Client: The target is a phosphopantetheine-binding protein from Actinomycetes: MATPVAIDDWLTTKIAGYLSMPPDHVDRDRSLADYGLGSVHAMTLCGEIEDAFGVEVESTLAWDYPTVNALSEYLGALAASEV
My starting antibody Fv, numbered sequentially along each chain, is: VH: EVQLQESGPSLVKPSQTLSLTCSVTGDSSSIDLLSWIRKFPGNKLEYMGYILSYDLTNYHPSLKSRISITRDTSKNQHYLQLSSVTTEDTATYYCANFFADYWGEGTLVTVSA VL: DIVLTQSPATLSVTPGDSVSLSCRASQSVGSYLHWYQQKSHESPRLLIKYAKKLESGIPSRFSGSGSGTDFTLSINSVETEDFGMYFCQQAGSEPPTFGGGTKLEIK

Co-folded model of the target and the binder:
Amino acid sequence: MATPVAIDDWLTTKIAGYLSMPPDHVDRDRSLADYGLGSVHAMTLCGEIEDAFGVEVESTLAWDYPTVNALSEYLGALAASEV
Amino acid sequence: EVQLQESGPSLVKPSQTLSLTCSVTGDSSSIDLLSWIRKFPGNKLEYMGYILSYDLTNYHPSLKSRISITRDTSKNQHYLQLSSVTTEDTATYYCANFFADYWGEGTLVTVSA
Amino acid sequence: DIVLTQSPATLSVTPGDSVSLSCRASQSVGSYLHWYQQKSHESPRLLIKYAKKLESGIPSRFSGSGSGTDFTLSINSVETEDFGMYFCQQAGSEPPTFGGGTKLEIK
Repeated sequence: MATPVAIDDWLTTKIAGYLSMPPDHVDRDRSLADYGLGSVHAMTLCGEIEDAFGVEVESTLAWDYPTVNALSEYLGALAASEV
Repeated sequence: EVQLQESGPSLVKPSQTLSLTCSVTGDSSSIDLLSWIRKFPGNKLEYMGYILSYDLTNYHPSLKSRISITRDTSKNQHYLQLSSVTTEDTATYYCANFFADYWGEGTLVTVSA
Repeated sequence: DIVLTQSPATLSVTPGDSVSLSCRASQSVGSYLHWYQQKSHESPRLLIKYAKKLESGIPSRFSGSGSGTDFTLSINSVETEDFGMYFCQQAGSEPPTFGGGTKLEIK
């Protein structure tokens, strides 16, 4: 299973793909909305997270945690949460 | 549905490069993101590294100077190369999806003079 | 590297017995502790992720508990198909590491 570092790498490549840019060009503290992340990609990201972690997440996830760093921290906490 | 199959030589001489292929068949985009794990004699498992989209890789620190994980998306194949092998690299080598919740069958590689 | 110590190394039981397998980490891994089963001539199979979360398709007789450094895999009423090796794996810190395994065998 993946470490927090590996989860962060995975998330960064997903976001980079949605934004059509190389992962090393993604500013990790810039708002995804400021980048123009659309609702289709935000919902796709939610589905991928649900599949990978076996949990349900709110459809508002990319607005609630609006940066790569915020999302990565949330996913780390989600992975550690108890049912 | 999705199958992972390791292939390559079963015997490699010390100082040579160990080269393995993981072939992905069936239907899943999640298998484009791949991990390599090996199991030594005596049931010791070691996570070797992974490859993600954009060929972003991360390697076990003790292997970083000798390991390369690559892929050819046109062939649905991933590759492991481990250079300068010793007898301590004798192990069963597995490919697995990135989260390591689905593993290939594994292939035994013996490093012997 | 975080060392995972599994005990006992071998556990001999009769089908129907309930058992607990221990995994201890050399430093805290939070809940980033996972359990795999490997039967003879098979690939490892994920059983429990994040200490306590049962993987889809795994029988409910399996359960996990613990956090930090001390973790337990429990099997209620062992079935003949459960015999094999059990490994814990930590992913709380780089590099991910595995325990040495517990062999569950028929008495």

Consultant: Every structure and outcome here is a computed prediction, not a laboratory measurement.

Client: Heavy-chain Tyr50 contacts target Ala6 and hydrogen-bonds to Asp9, while heavy-chain Leu56 touches Asp9 and Thr13. Do you estimate that Y50N with L56Y improves, impairs or maintains binding?

Consultant: It likely impairs it severely, leaving no reliable pose. Asparagine may be too short to replace the tyrosine, though either substitution could be responsible.

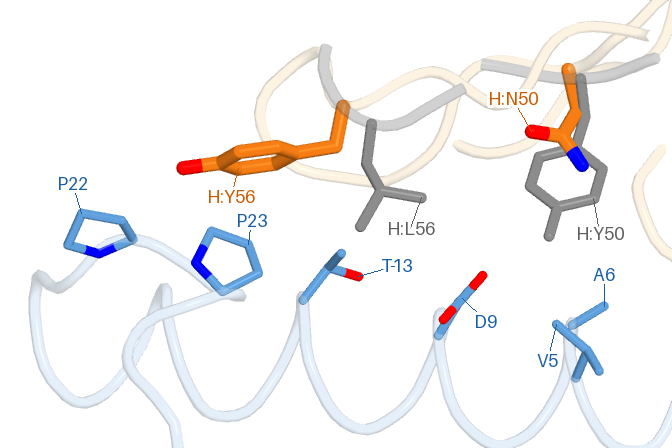
Heavy-chain Y50N and L56Y near target Ala6, Asp9 and Thr13, with old side chains gray, new ones orange and target residues blue. Here and below, any dashes link polar atoms that lie close in one sampled model; the description keeps to bonds found in a majority of the models.

Client: Heavy-chain Leu33 grazes target Trp10, and light-chain Tyr50 rests on Met1, Phe53 and Ala79. Would L33V with Y50Q help or hurt?

Consultant: Hurt badly, by prediction, with no dependable placement. Glutamine may cover that hydrophobic patch less well than a ring.

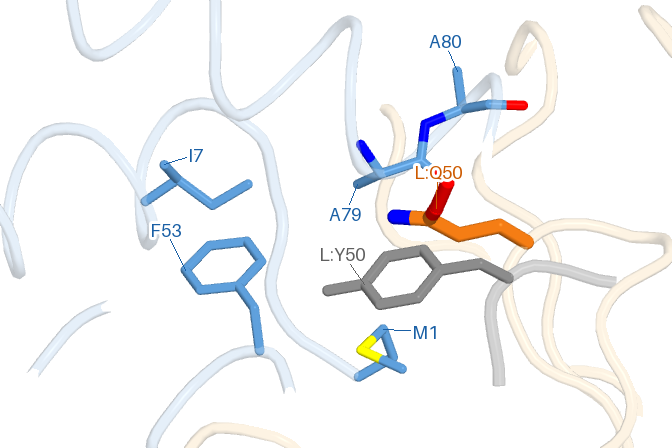
Light-chain Y50Q near target Met1, Phe53 and Ala79.

Client: Is heavy-chain Y50T and F98W with light-chain K53Y likely to strengthen binding? Tyr50 holds target Ala6 and Asp9, Phe98 contacts Ala2, Ala6 and Trp10, and Lys53 brushes Val55 and Val83.

Consultant: No, it probably weakens it greatly. The pose is uncertain, but a second failure without heavy-chain Tyr50 suggests that residue matters.

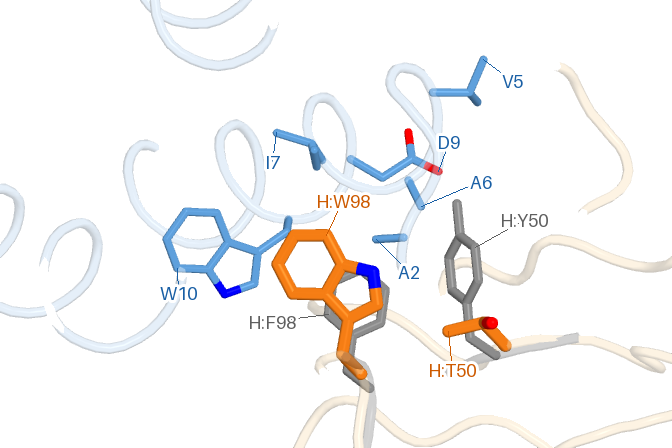
Heavy-chain Y50T and F98W, overlaid on the earlier pose near target Ala6, Asp9 and Trp10.

Client: Heavy-chain Tyr54 lies against target Thr13, Ala16, Gly17 and Pro23, hydrogen-bonding to Gly17's backbone. Light-chain His34 and Lys49 touch target Met1. What happens to affinity with Y54I, H34N and K49M?

Consultant: Predicted affinity falls sharply, and no convincing pose emerges. Losing the flat ring or disturbing the pocket around target Met1 could explain it.

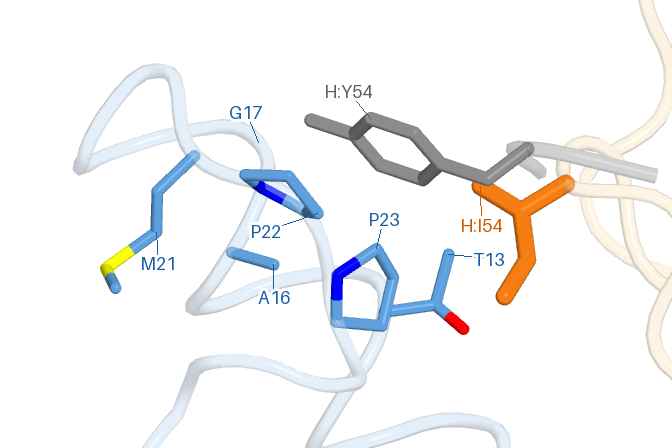
Heavy-chain Y54I near target Thr13, Ala16, Gly17 and Pro23.

Client: What is your estimate for light-chain Y50R and P96L? Tyr50 covers target Met1, Phe53 and Ala79, and Pro96 meets Thr3.

Consultant: They likely impair binding greatly. Without a trustworthy pose, I can only infer that arginine's charge suits that nonpolar patch poorly, or that leucine disturbs the loop.

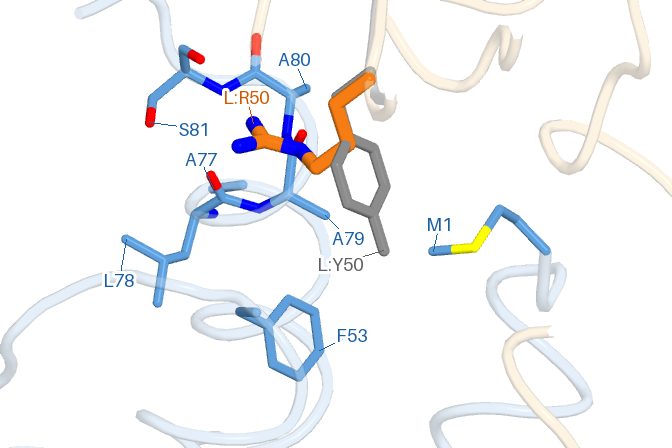
Light-chain Y50R, overlaid on the earlier pose near target Met1, Phe53 and Ala79.

Client: Would heavy-chain F99S and A100L with light-chain S93Y help or hurt? Phe99 contacts target Ala2, Trp10 and Ala52, while Ala100 skims Met1 and Ser93 skims Thr3.

Consultant: Hurt, according to the prediction. Ser99 and Leu100 both contact target Met1, and Tyr93 stays peripheral. Serine gives up the ring's hydrophobic contacts, a plausible cause.

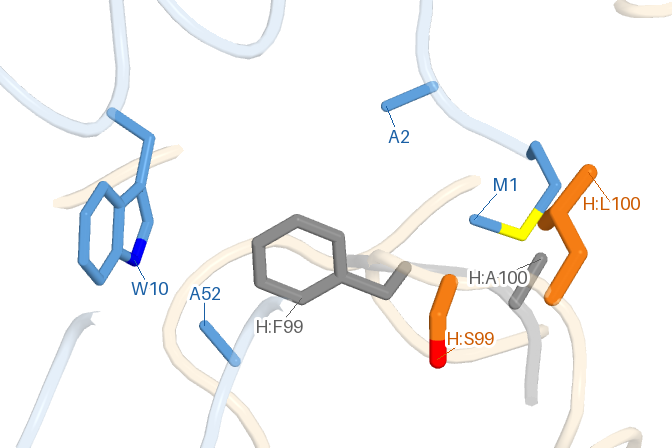
Heavy-chain F99S and A100L near target Met1, Ala2, Trp10 and Ala52.

Client: Light-chain Ser31 touches target Ala80 and hydrogen-bonds to its backbone, and light-chain Gly92 grazes Pro4. Are S31A and G92D likely to strengthen binding?

Consultant: No, they are probably neutral. Ala31 keeps the contact without the hydrogen bond, and Asp92 remains marginal, so that bond looks dispensable.

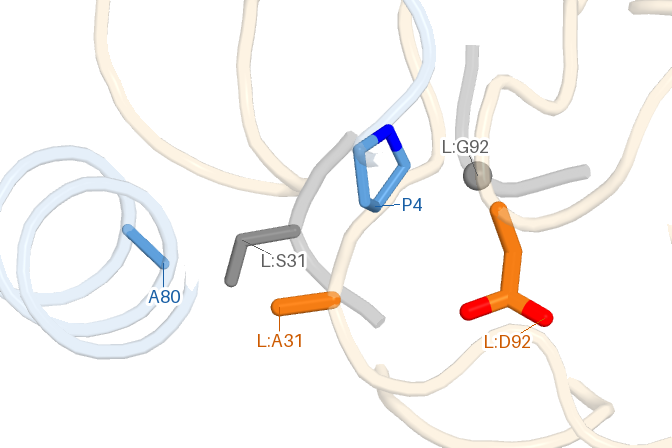
Light-chain S31A and G92D near target Ala80 and Pro4.

Client: What happens with heavy-chain F98Y and light-chain A91S? Phe98 sits against target Ala2, Ala6 and Trp10, and Ala91 against Thr3.

Consultant: Expected affinity falls. Ser91 adds a hydrogen bond to the backbone of target Ala2, but Tyr98 trades Trp10 for Met1. Its hydroxyl may fit this hydrophobic spot poorly.

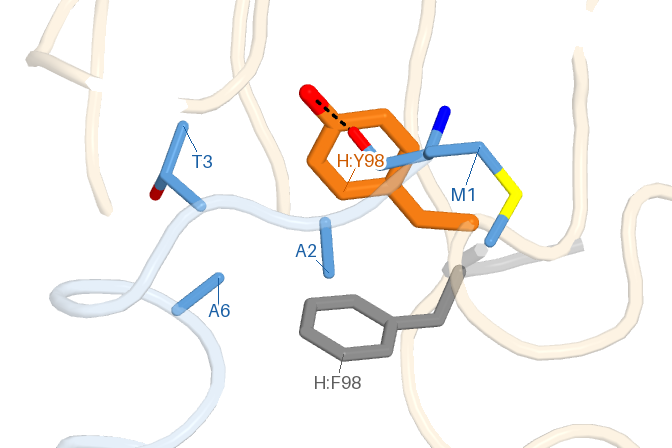
Heavy-chain F98Y near target Met1, Ala2 and Ala6, with the old binder overlaid on the new pose.

Client: How do you rate heavy-chain Y50S with light-chain G92T? Tyr50 engages target Ala6 and Asp9, and Gly92 hardly reaches Pro4.

Consultant: It likely impairs binding severely, with no settled pose. All three small polar replacements for heavy-chain Tyr50 fare badly, albeit never alone, suggesting they lack its reach and packing surface.

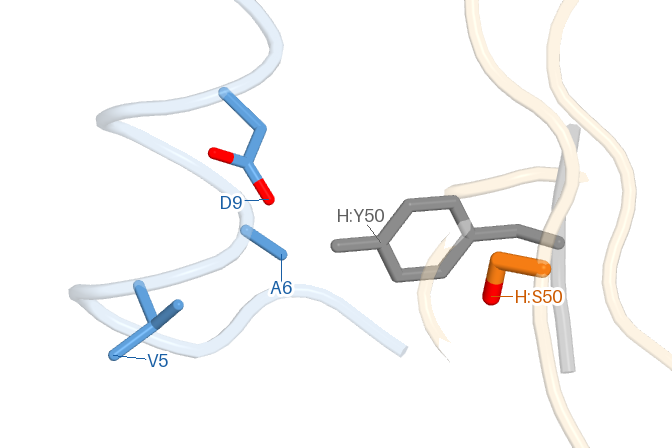
Heavy-chain Y50S near target Val5, Ala6 and Asp9.

Client: Would heavy-chain L56Y and F99Y with light-chain K53R help or hurt? Leu56 touches target Asp9 and Thr13, Phe99 touches Ala2, Trp10 and Ala52, and Lys53 brushes Val55 and Val83.

Consultant: Hurt greatly, I expect, and the placement is unreliable. Tyr56 may fit awkwardly, or Tyr99 may bury a hydroxyl among nonpolar groups.

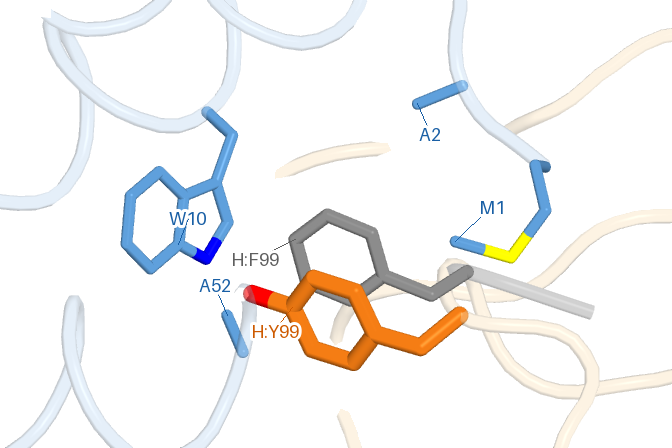
Heavy-chain F99Y, overlaid on the earlier pose near target Ala2, Trp10 and Ala52.

Client: Is heavy-chain Y54F with light-chain A91S likely to strengthen binding? Tyr54 spans target Thr13, Ala16, Gly17 and Pro23 with its hydrogen bond to Gly17, and Ala91 touches Thr3.

Consultant: Yes, likely. Phe54 keeps that packing without the hydrogen bond, so the ring seems to be what counts. Ser91 hydrogen-bonds to target Ala2's backbone, though it also does so in a losing mutant. Both substitutions carry forward into the best design so far.

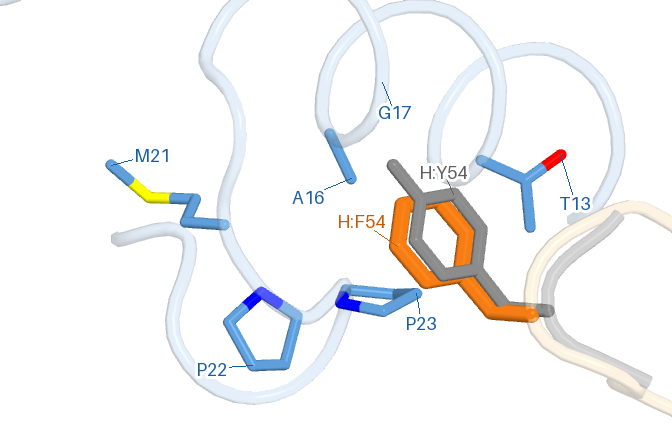
Heavy-chain Y54F near target Thr13, Ala16, Gly17 and Pro23.

Client: On that design, what happens with heavy-chain F98M and light-chain G92L and E94S? Phe98 contacts target Ala2, Ala6 and Trp10, Gly92 grazes Pro4, and Glu94 touches Val5 and hydrogen-bonds to Thr3.

Consultant: Predicted affinity rises, and all three are kept. Met98 contacts target Ala2, Ile7 and Trp10 and forms a backbone hydrogen bond with Ala2. Leu92 and Ser94 make little contact, and light-chain Ser91 loses its hydrogen bond. Heavy-chain Asp32 gains a hydrogen bond to target Trp10 and a salt bridge with Lys14. Flexible methionine may allow a closer fit.

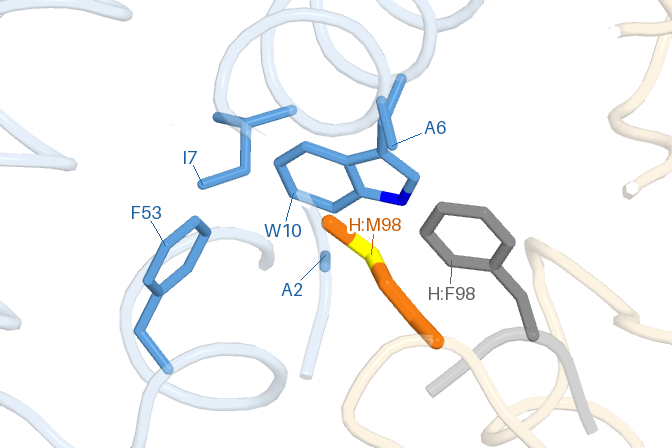
Heavy-chain F98M near target Ala2, Ile7 and Trp10.

Client: What is your estimate for heavy-chain F54Y and M98F with light-chain P96V? Phe54 covers target Thr13, Ala16, Gly17 and Pro23, Met98 meets Ala2, Ile7 and Trp10, and Pro96 touches Thr3.

Consultant: They likely impair binding greatly against the best design so far. Tyr54 regains its hydrogen bond but leaves target Thr13, Phe98 swaps Ile7 for Ala6, and Val96 only skims Met1 and Thr3. Heavy-chain Asp32 also loses target Trp10. The reversions may undo earlier gains, and proline may be needed to shape its loop.

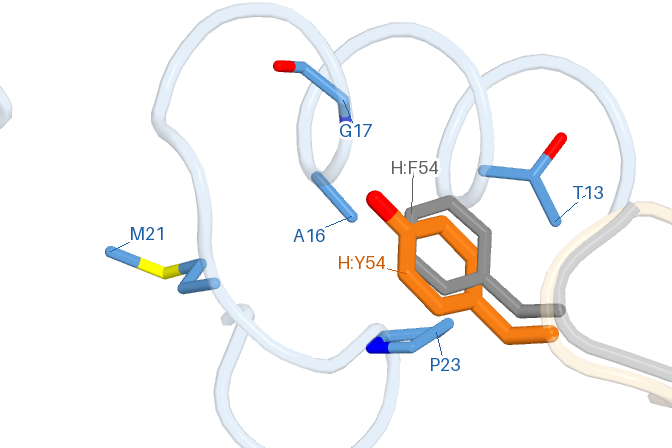
Heavy-chain F54Y near target Thr13, Ala16, Gly17 and Pro23.

Client: Would heavy-chain D32G and L33M with light-chain L92V help or hurt? Asp32 bonds to target Trp10 and Lys14 but sits near the like-charged Glu48. Leu33 grazes target Ala6, and Leu92 grazes Pro4.

Consultant: Hurt, by prediction. Gly32 and Met33 make no lasting contact, and Val92 stays marginal. Aspartate's polar bonds probably outweigh its repulsion from target Glu48.

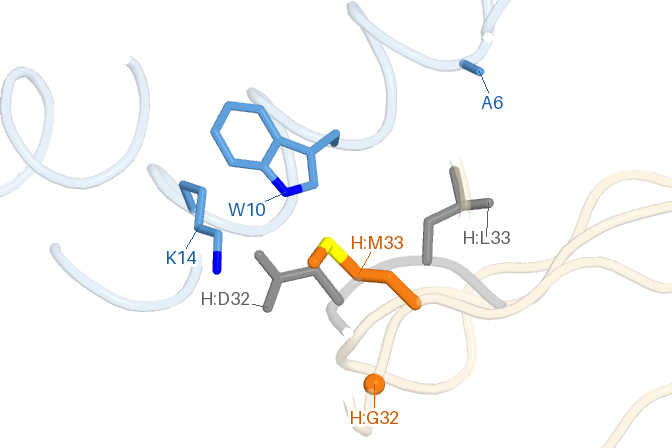
Heavy-chain D32G and L33M near target Ala6, Trp10 and Lys14.

Client: Is heavy-chain L56R and A100I with light-chain Y50H likely to strengthen binding? Leu56 touches target Asp9 and Thr13, Ala100 skims Met1, and Tyr50 now rests on Met1, Ala79 and Ala80.

Consultant: Yes, likely, and all three are kept. Arg56 forms salt bridges with target Asp9 and Asp24 and contacts Pro23, while Ile100 settles against Met1. His50 keeps a ring on target Ala79 and Ala80 and hydrogen-bonds to Ala79's backbone. Charge pairing and fuller packing may both contribute.

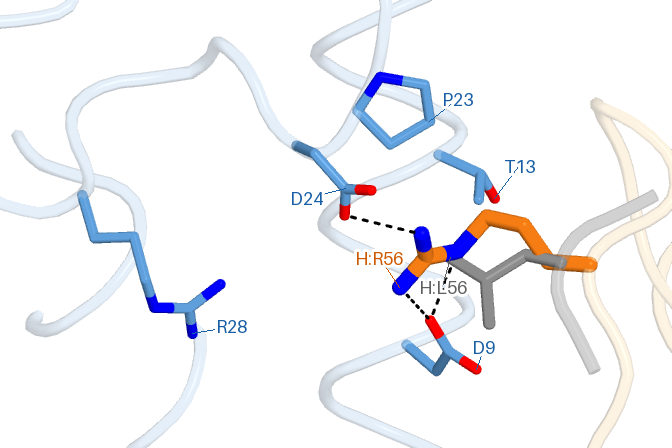
Heavy-chain L56R near target Asp9, Pro23 and Asp24.

Client: Which design is best overall?

Consultant: That last mutant, predicted to be far better than the start, with a confidently modelled interface: VH: EVQLQESGPSLVKPSQTLSLTCSVTGDSSSIDLLSWIRKFPGNKLEYMGYILSFDRTNYHPSLKSRISITRDTSKNQHYLQLSSVTTEDTATYYCANMFIDYWGEGTLVTVSA VL: DIVLTQSPATLSVTPGDSVSLSCRASQSVGSYLHWYQQKSHESPRLLIKHAKKLESGIPSRFSGSGSGTDFTLSINSVETEDFGMYFCQQSLSSPPTFGGGTKLEIK

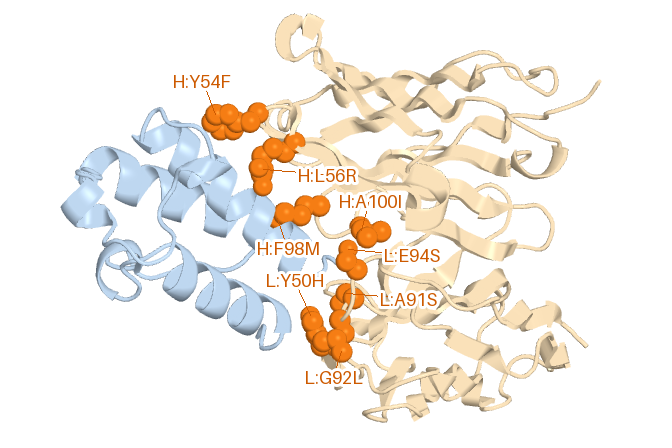
The final complex, with the target pale blue, the binder pale orange and side chains that differ from the start as orange spheres.

Client: What does this target want from a binder?

Consultant: The predictions favor enclosing the target's N-terminal Met1 with heavy-chain Phe99 and Ile100 and light-chain His34, Leu46 and Lys49, while light-chain Tyr36 and Gln89 hydrogen-bond to its backbone. Nearby, they favor light-chain Pro96 at target Thr3 and a ring at light-chain 50 against Ala79.

Along the target's first helix, they favor heavy-chain tyrosine at 50 for Asp9, leucine at 52 for Thr13, phenylalanine at 54 for Ala16 and Gly17, and methionine at 98 for Trp10. Charges should be complementary, with heavy-chain Asp32 facing target Lys14 and heavy-chain Arg56 facing Asp9 and Asp24.

Since every mutant combines substitutions, individual effects remain inferences. Still, the predictions argue against small polar residues at heavy-chain 50, tyrosine at heavy-chain 56 or 98, replacing heavy-chain Asp32 or Phe99, and glutamine or arginine at light-chain 50.